Let's begin with the surface our binder covers. It lies on thioredoxin from Thioalkalivibrio and consists mostly of loops, bordered by short stretches of helix and strand. Every structure we discuss is predicted, and every verdict on binding comes from a computed assessment of the interface, with nothing measured.

Here is the target: MSQSSSADKPGASGDLPALDAGGFHHRLQEVPGAAVVLFTRRGCSACHAMGDALRRWQVEGDAPALFCVDAEVDTALVREFEVFHLPALFVFVDGEYHGPLQTPPRVPLLRQALQARLRLPPEEAP

And here is the starting minibinder, 81 residues long: NELGEEELERAVERMFEWKKENDPDFIGNRRGFYRFMRLMNRARSLEEKRRVFRRYFSFVPEEFEEAFLEKYFEVLRRVRR

Predicted starting complex, target first:
Amino acid sequence: MSQSSSADKPGASGDLPALDAGGFHHRLQEVPGAAVVLFTRRGCSACHAMGDALRRWQVEGDAPALFCVDAEVDTALVREFEVFHLPALFVFVDGEYHGPLQTPPRVPLLRQALQARLRLPPEEAP
Amino acid sequence: NELGEEELERAVERMFEWKKENDPDFIGNRRGFYRFMRLMNRARSLEEKRRVFRRYFSFVPEEFEEAFLEKYFEVLRRVRR
């Protein structure tokens, strides 16, 4: 089944849209409300577990906008957000940095963690 | 008991290399890791240091945190000589 790229239709079961340093801030400014960005890499089993949970959340229909960053490729973003351990999740609201998200990779806990983070004031970006 | 800048730099180097060798999910962002270590250094109690650790490490098993702290205090003792 080689259809992930030919199945790049908008949809709950697709891969998370990737952001790179050139488009990161512009793309997030286009998202009204909450967005969650996963910093990840291949070969990271915890990252795969988190990615799977995020994709399941997307299928459930109440996920925020979800994105990923390849931490091995986008070293500028890694430096900007001071990421040194994967996976890392960050919340943005109306395109502005809101804060980190720390949670086990399960949809009910992701949902709970996001709601808790959104009730807090935005943090200063790194 | 807070390390001075030169001691902190040595501690950061030792901890950074240890993490690279022992944590497959660690990525080599020296600036981010240095900031984390500086916050660890400024934390006055073990409980405060645990809070700093947990802010930077997304959900990890208890033994991961314990191993980190054990190494951290070993390194602190070494760099103070």

Each round mutates the best design so far, which we call the parent sequence. Mutations are always in the binder.

## Round 1: R54K

Arg54, in the binder's third helix, only grazes the target's Gln102. With R54K, predicted binding is essentially unchanged. Lysine grazes the same residue, although binder Phe64 loses contact with target His85. Either long, positive side chain seems to serve at this marginal contact, and the parent sequence stays.

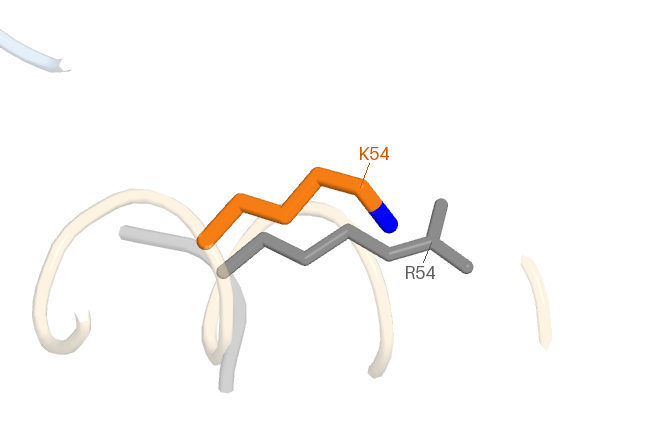
R54K, with no target residue close enough to draw; close-ups show the old side chain in gray, the new in orange and target residues in blue. Only one of the repeated predictions is pictured each time, with dashes for its possible hydrogen bonds; a bond that most other predictions lack is treated as absent in the text.

## Round 2: F26Y and F36P

Binder Phe26, in a loop, and Phe36, in the second helix, both lie against the target's Phe84. Changing them together is expected to hurt badly, and we drop the pair. The variant has no reliable predicted placement on the target. Proline removes an aromatic ring and may disrupt the helix, while tyrosine adds a polar hydroxyl, but we cannot separate their effects.

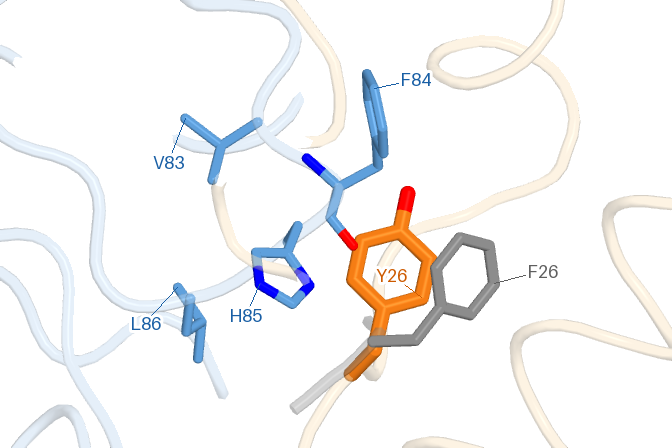
F26Y, with the variant laid onto the earlier design's pose, beside target Val83, Phe84, His85 and Leu86.

## Round 3: D23E

The binder's loop residue Asp23 hydrogen-bonds to target His85. The D23E variant is expected to be a weaker binder and is set aside. Glutamate only brushes His85, and binder Phe64 loses that histidine too. The charge is the same, so the extra methylene probably carries the carboxylate out of position.

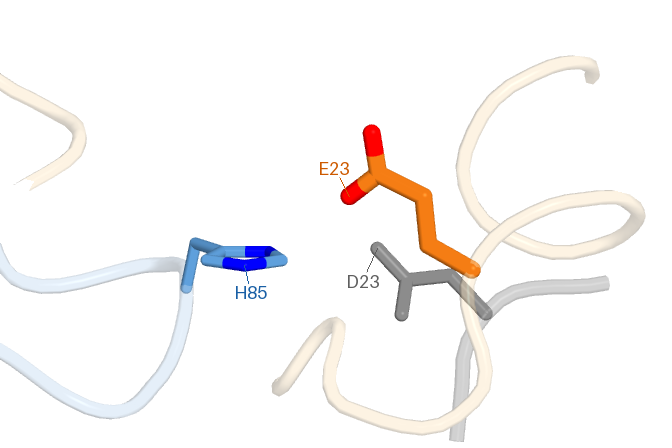
D23E beside target His85.

## Round 4: G28W and E70R

Neither Gly28, in a binder loop, nor Glu70, in the fourth helix, has a steady contact with the target. Together, G28W and E70R are expected to help, and both enter the parent sequence.

The new side chains make no steady contact either, but things shift elsewhere. Binder Lys19 now rests on target Phe84 and hydrogen-bonds to its backbone, and binder Asp23 settles against target His85. Meanwhile, binder Phe26 leaves Phe84, and binder Ile27 leaves target Val78 and Val83. The benefit may be indirect, and we cannot assign it to either mutation.

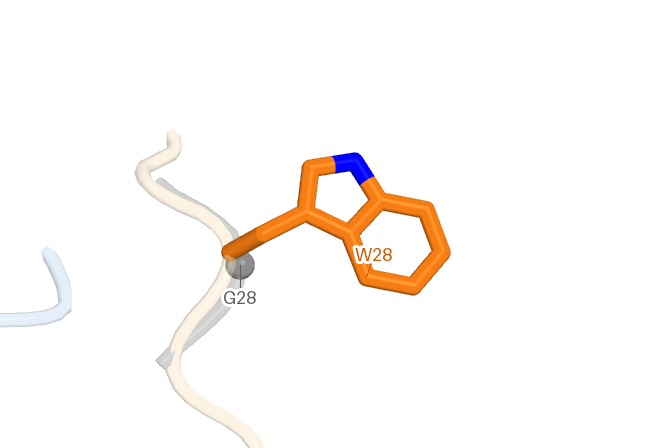
G28W, with no target residue near enough to be drawn.

## Round 5: R55H

From the binder's third helix, Arg55 leans on target Pro100 and forms a salt bridge with target Glu123. R55H is expected to hurt, so arginine stays. Histidine keeps the proline contact but offers Glu123 only a hydrogen bond. Binder Asp23 also loses its packing with target His85, and binder Phe26 its backbone hydrogen bond to target Arg41. A shorter, mostly neutral side chain is probably a poorer partner for the glutamate.

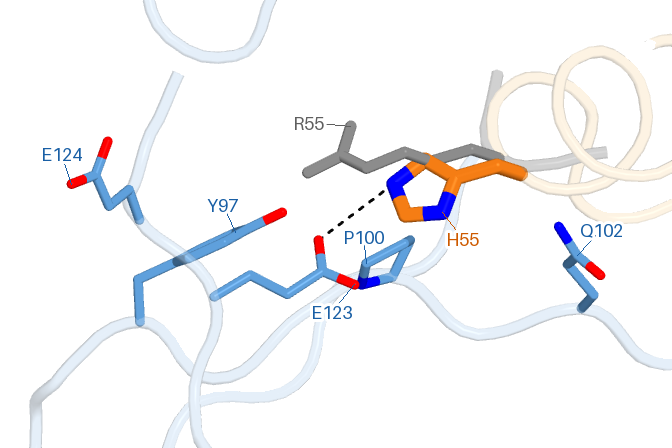
R55H among target Tyr97, Pro100, Gln102, Glu123 and Glu124.

## Round 6: R35V

Arg35, in the binder's second helix, lies along target Glu82 and makes a salt bridge with it. With R35V we expect a much weaker binder, and we keep the parent sequence. The prediction no longer settles on a dependable complex. Valine lacks the reach and charge for that bridge and is less comfortable in helices; either could matter.

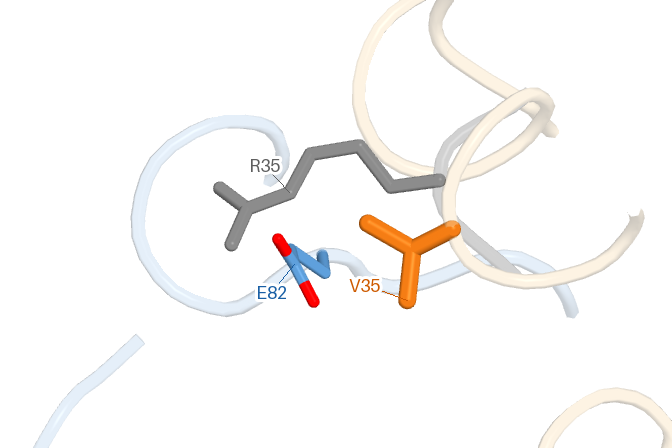
R35V beside target Glu82.

## Round 7: V60L

The binder's loop residue Val60 sits against target His85. V60L is expected to hurt considerably and is discarded. Leucine hardly reaches the histidine, binder Asp23 loses its packing there, and binder Lys19 lets go of target Phe84. Binder Arg55 does gain a backbone hydrogen bond to target Gln102. Both side chains are hydrophobic, so shape is the likely issue, with compact valine fitting better.

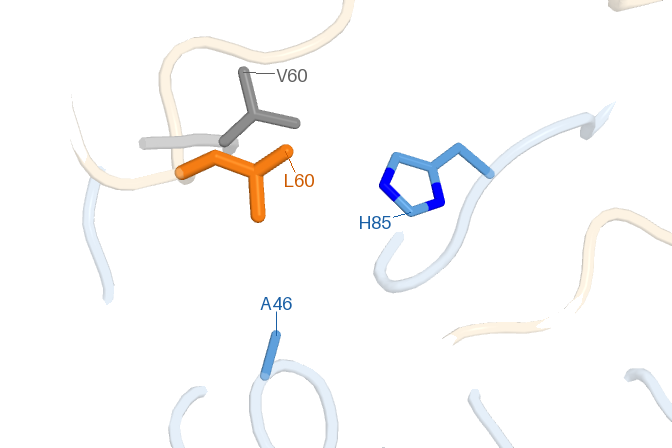
V60L near target Ala46 and His85.

## Round 8: N41D

Asn41, in the binder's second helix, has no lasting contact with the target. N41D is expected to give a stronger binder, and we carry it forward. Aspartate makes no lasting contact either. Binder Ile27 actually loses target Ala71, and binder Arg54 loses a backbone hydrogen bond to target Gln102. The contacts don't explain this gain, though a negative charge might steady this arginine-rich helix.

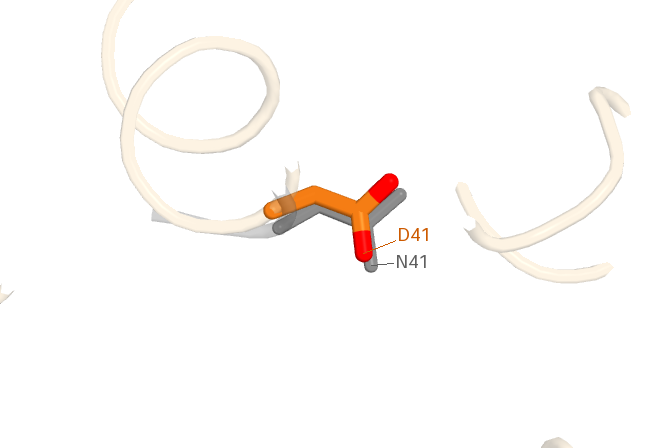
N41D, with no target residue within drawing range.

## Round 9: Y34F

Tyr34, in the same binder helix, also has no steady partner on the target. Y34F is expected to make little difference, so the parent sequence stands. Phenylalanine likewise stays out of the interface, while binder Ile27 loses contact with target Arg41. The hydroxyl appears dispensable.

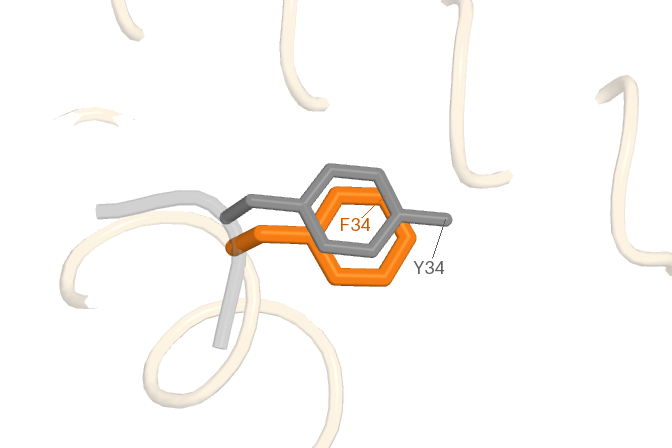
Y34F, with no target residue close enough to show.

## Round 10: D25I

Binder Asp25, in a loop, rests against target Cys44 and Leu86 and shares a backbone hydrogen bond with Leu86. We expect D25I to hurt a great deal, and it is not kept.

Isoleucine still touches both residues, but the backbone bond disappears. So do the backbone bonds from binder Phe26 to target Arg41 and from binder Ile27 to target Phe84, along with binder Asp23's packing against target His85. Binder Ser58 gains a hydrogen bond to the backbone of target Pro87. Aspartate probably supports a loop shape that the branched isoleucine disturbs, even though its neighbors invite a hydrophobic residue.

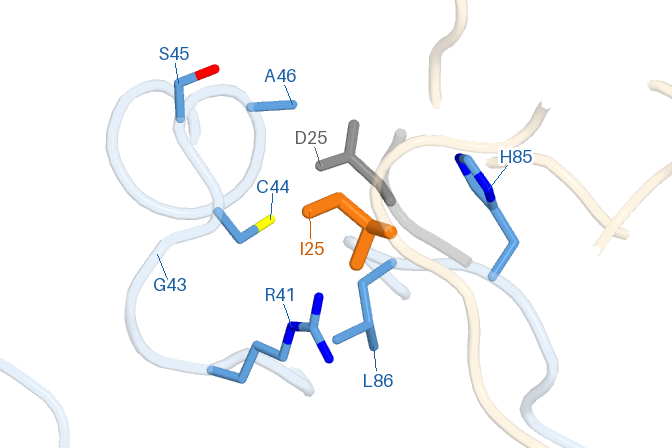
D25I among target Arg41, Cys44, Ala46, His85 and Leu86.

## Round 11: F59V

In another binder loop, Phe59 spreads across target Met50, Thr103, Pro104 and Pro105, while its backbone hydrogen-bonds to target His85. The F59V variant is expected to be a far weaker binder, so phenylalanine remains. No trustworthy binding arrangement emerges. Aromatic rings sit well against prolines, and valine is probably too small to cover this patch.

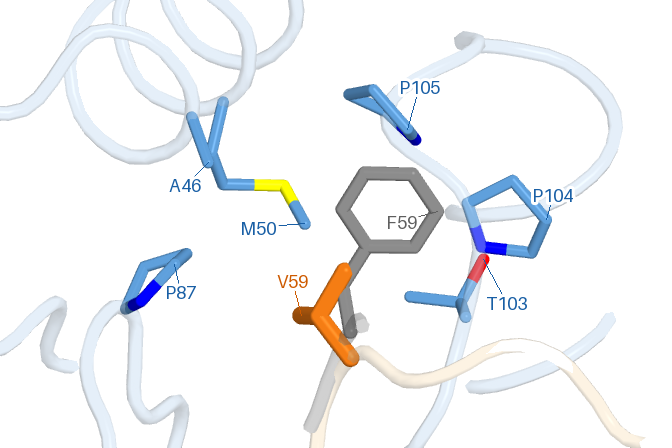
F59V near target Met50, Pro87, Thr103, Pro104 and Pro105.

## Round 12: K19M

Lys19, in the binder's first helix, touches target Phe84 and hydrogen-bonds to its backbone. K19M is expected to help greatly, and it joins the parent sequence.

Methionine itself makes no steady target contact, but binder Phe26 returns to Phe84. Binder Asp23 loses its packing with target His85, and binder Phe26 and Ile27 lose their links to target Arg41. Perhaps removing a charge beside the aromatic cluster lets it close more snugly. Notice that giving up a hydrogen bond can accompany a large predicted gain.

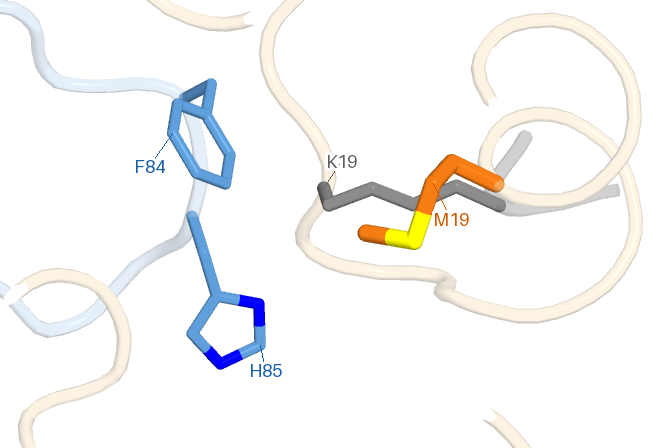
K19M near target Phe84 and His85.

## Round 13: G32E

Gly32, in the binder's second helix, only skims target Glu82 and Phe84. G32E is expected to hurt severely, and we leave it behind. The new glutamate presses against Glu82, putting like charges together. Repulsion and crowding are both plausible in a spot that previously held no side chain.

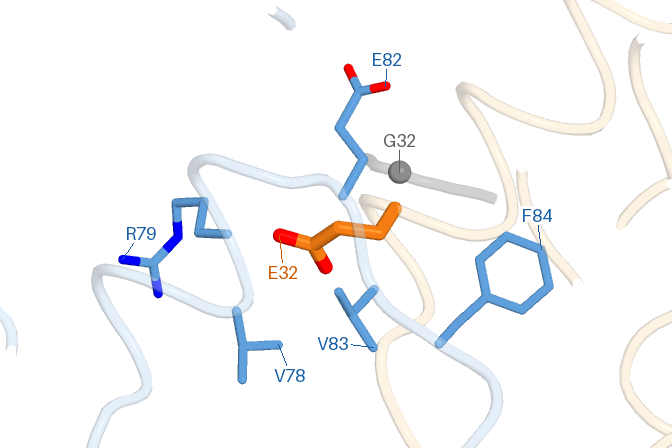
G32E facing target Val78, Arg79, Glu82, Val83 and Phe84.

## Round 14: N29A

The binder's loop residue Asn29 hydrogen-bonds to the backbone of target Val83 and touches target Phe84. N29A yields what is expected to be a much weaker binder, so asparagine stays. Alanine retains the Phe84 contact but cannot make the side-chain hydrogen bond, and binder Asp25 loses its packing with target Leu86. The amide likely pins the loop to the target.

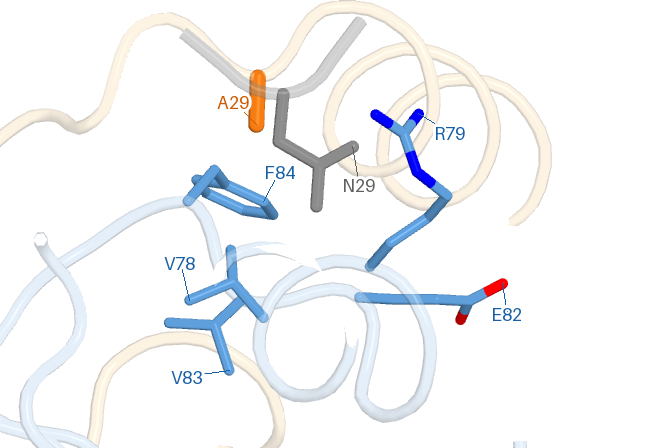
N29A near target Glu82, Val83 and Phe84.

## Round 15: W28G and Y56H

Binder Trp28, in a loop, has no steady target contact, whereas Tyr56, in the third helix, hydrogen-bonds to target Glu82 and lies against target Phe84. This pair of mutations is expected to hurt, and neither is kept.

Glycine grazes Phe84, and histidine keeps its ring contact there but misses Glu82. Binder Ile27 regains target Val78 and Val83, and binder Asn29 adds packing with Val83. However, binder Asp25 and Arg54 lose packing with target Leu86 and Gln102, respectively. The missing Glu82 bond may matter, but so may the missing tryptophan.

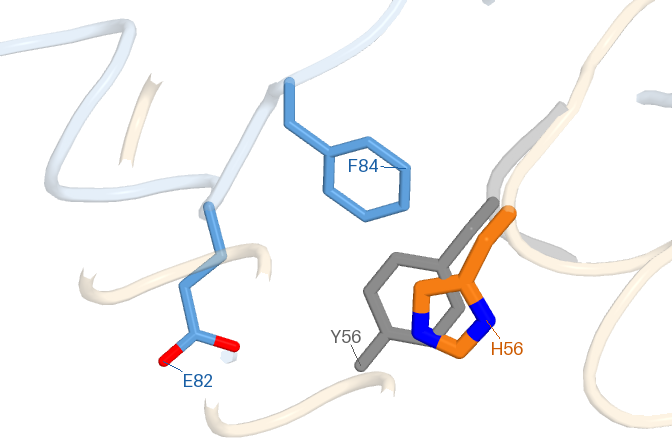
Y56H beside target Glu82 and Phe84.

## Round 16: R55L

We return to binder Arg55, still resting on target Pro100 and paired with target Glu123. R55L is expected to weaken binding and is not adopted. Leucine keeps the proline contact and offers the glutamate nothing. Like histidine, it suggests that covering Pro100 cannot replace the salt bridge.

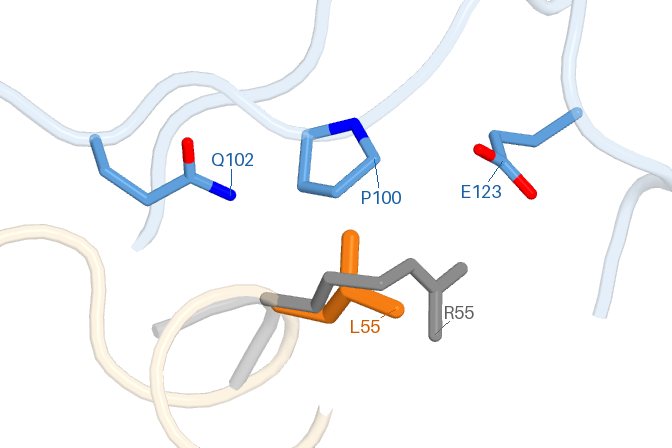
R55L near target Pro100, Gln102 and Glu123.

## Round 17: F59V

In the current parent sequence, binder Phe59 covers target Thr103, Pro104 and Pro105. Here F59V is again expected to hurt badly, and we retain phenylalanine.

This time we have a modelled complex to inspect, and valine leaves that patch for target Pro87. Binder Arg35 loses its packing with target Glu82, and binder Tyr56 its hydrogen bond there. Target Gln102 trades binder Arg54 for Arg55, and binder Asn29 adds packing with target Val83. In both backgrounds, the large ring seems to anchor the interface.

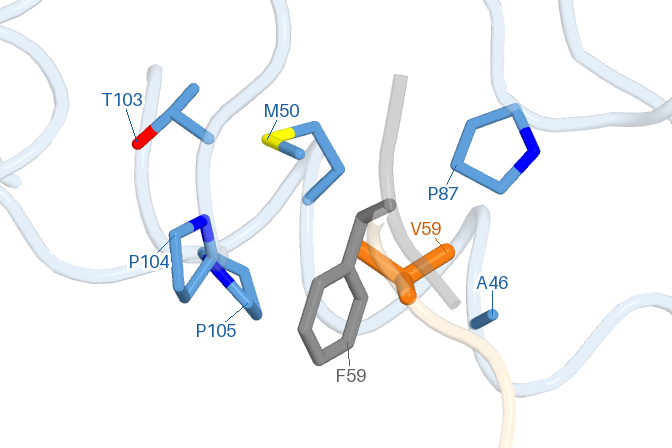
F59V with target Met50, Pro87, Thr103, Pro104 and Pro105.

## What this target wants

The best design comes from round 12 and carries K19M, G28W, N41D and E70R. It has a confidently predicted interface and is expected to be a much stronger binder than the start.

Its sequence is: NELGEEELERAVERMFEWMKENDPDFIWNRRGFYRFMRLMDRARSLEEKRRVFRRYFSFVPEEFEEAFLRKYFEVLRRVRR

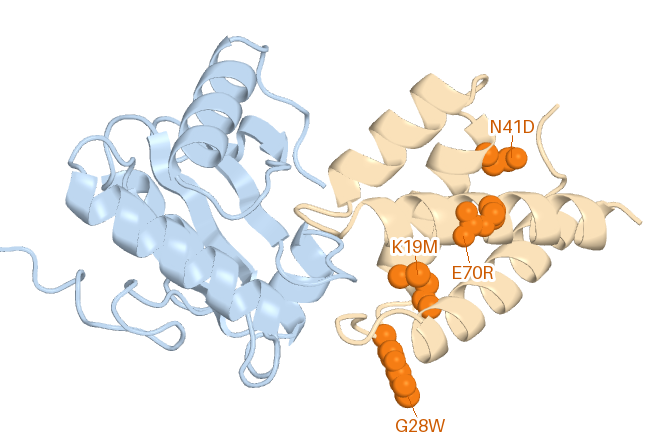
The whole final complex, with the target pale blue, the binder pale orange and side chains that differ from the start as orange spheres.

The predictions favor an aromatic cluster around target Phe84, supplied here by binder Phe26, Phe33, Phe36, Tyr56 and Phe57, although none is tested alone. They favor a large ring at binder position 59 over the target's Thr103 to Pro105, and a compact valine at 60 against target His85.

For polar contacts, they favor binder Asp23 toward target His85, Asp25 and Asn29 holding their loop along the target backbone, and arginines at 35 and 55 for target Glu82 and Glu123. Binder Ser58 also hydrogen-bonds to the target backbone, but is never varied.

They argue against an acidic side chain at binder position 32, against shrinking Phe59, and against assuming that similar residues are interchangeable in the contact loops. Finally, none of the retained mutations steadily touches the target, so the predictions favor preserving the existing anchors and tuning the residues around them, as with methionine at 19.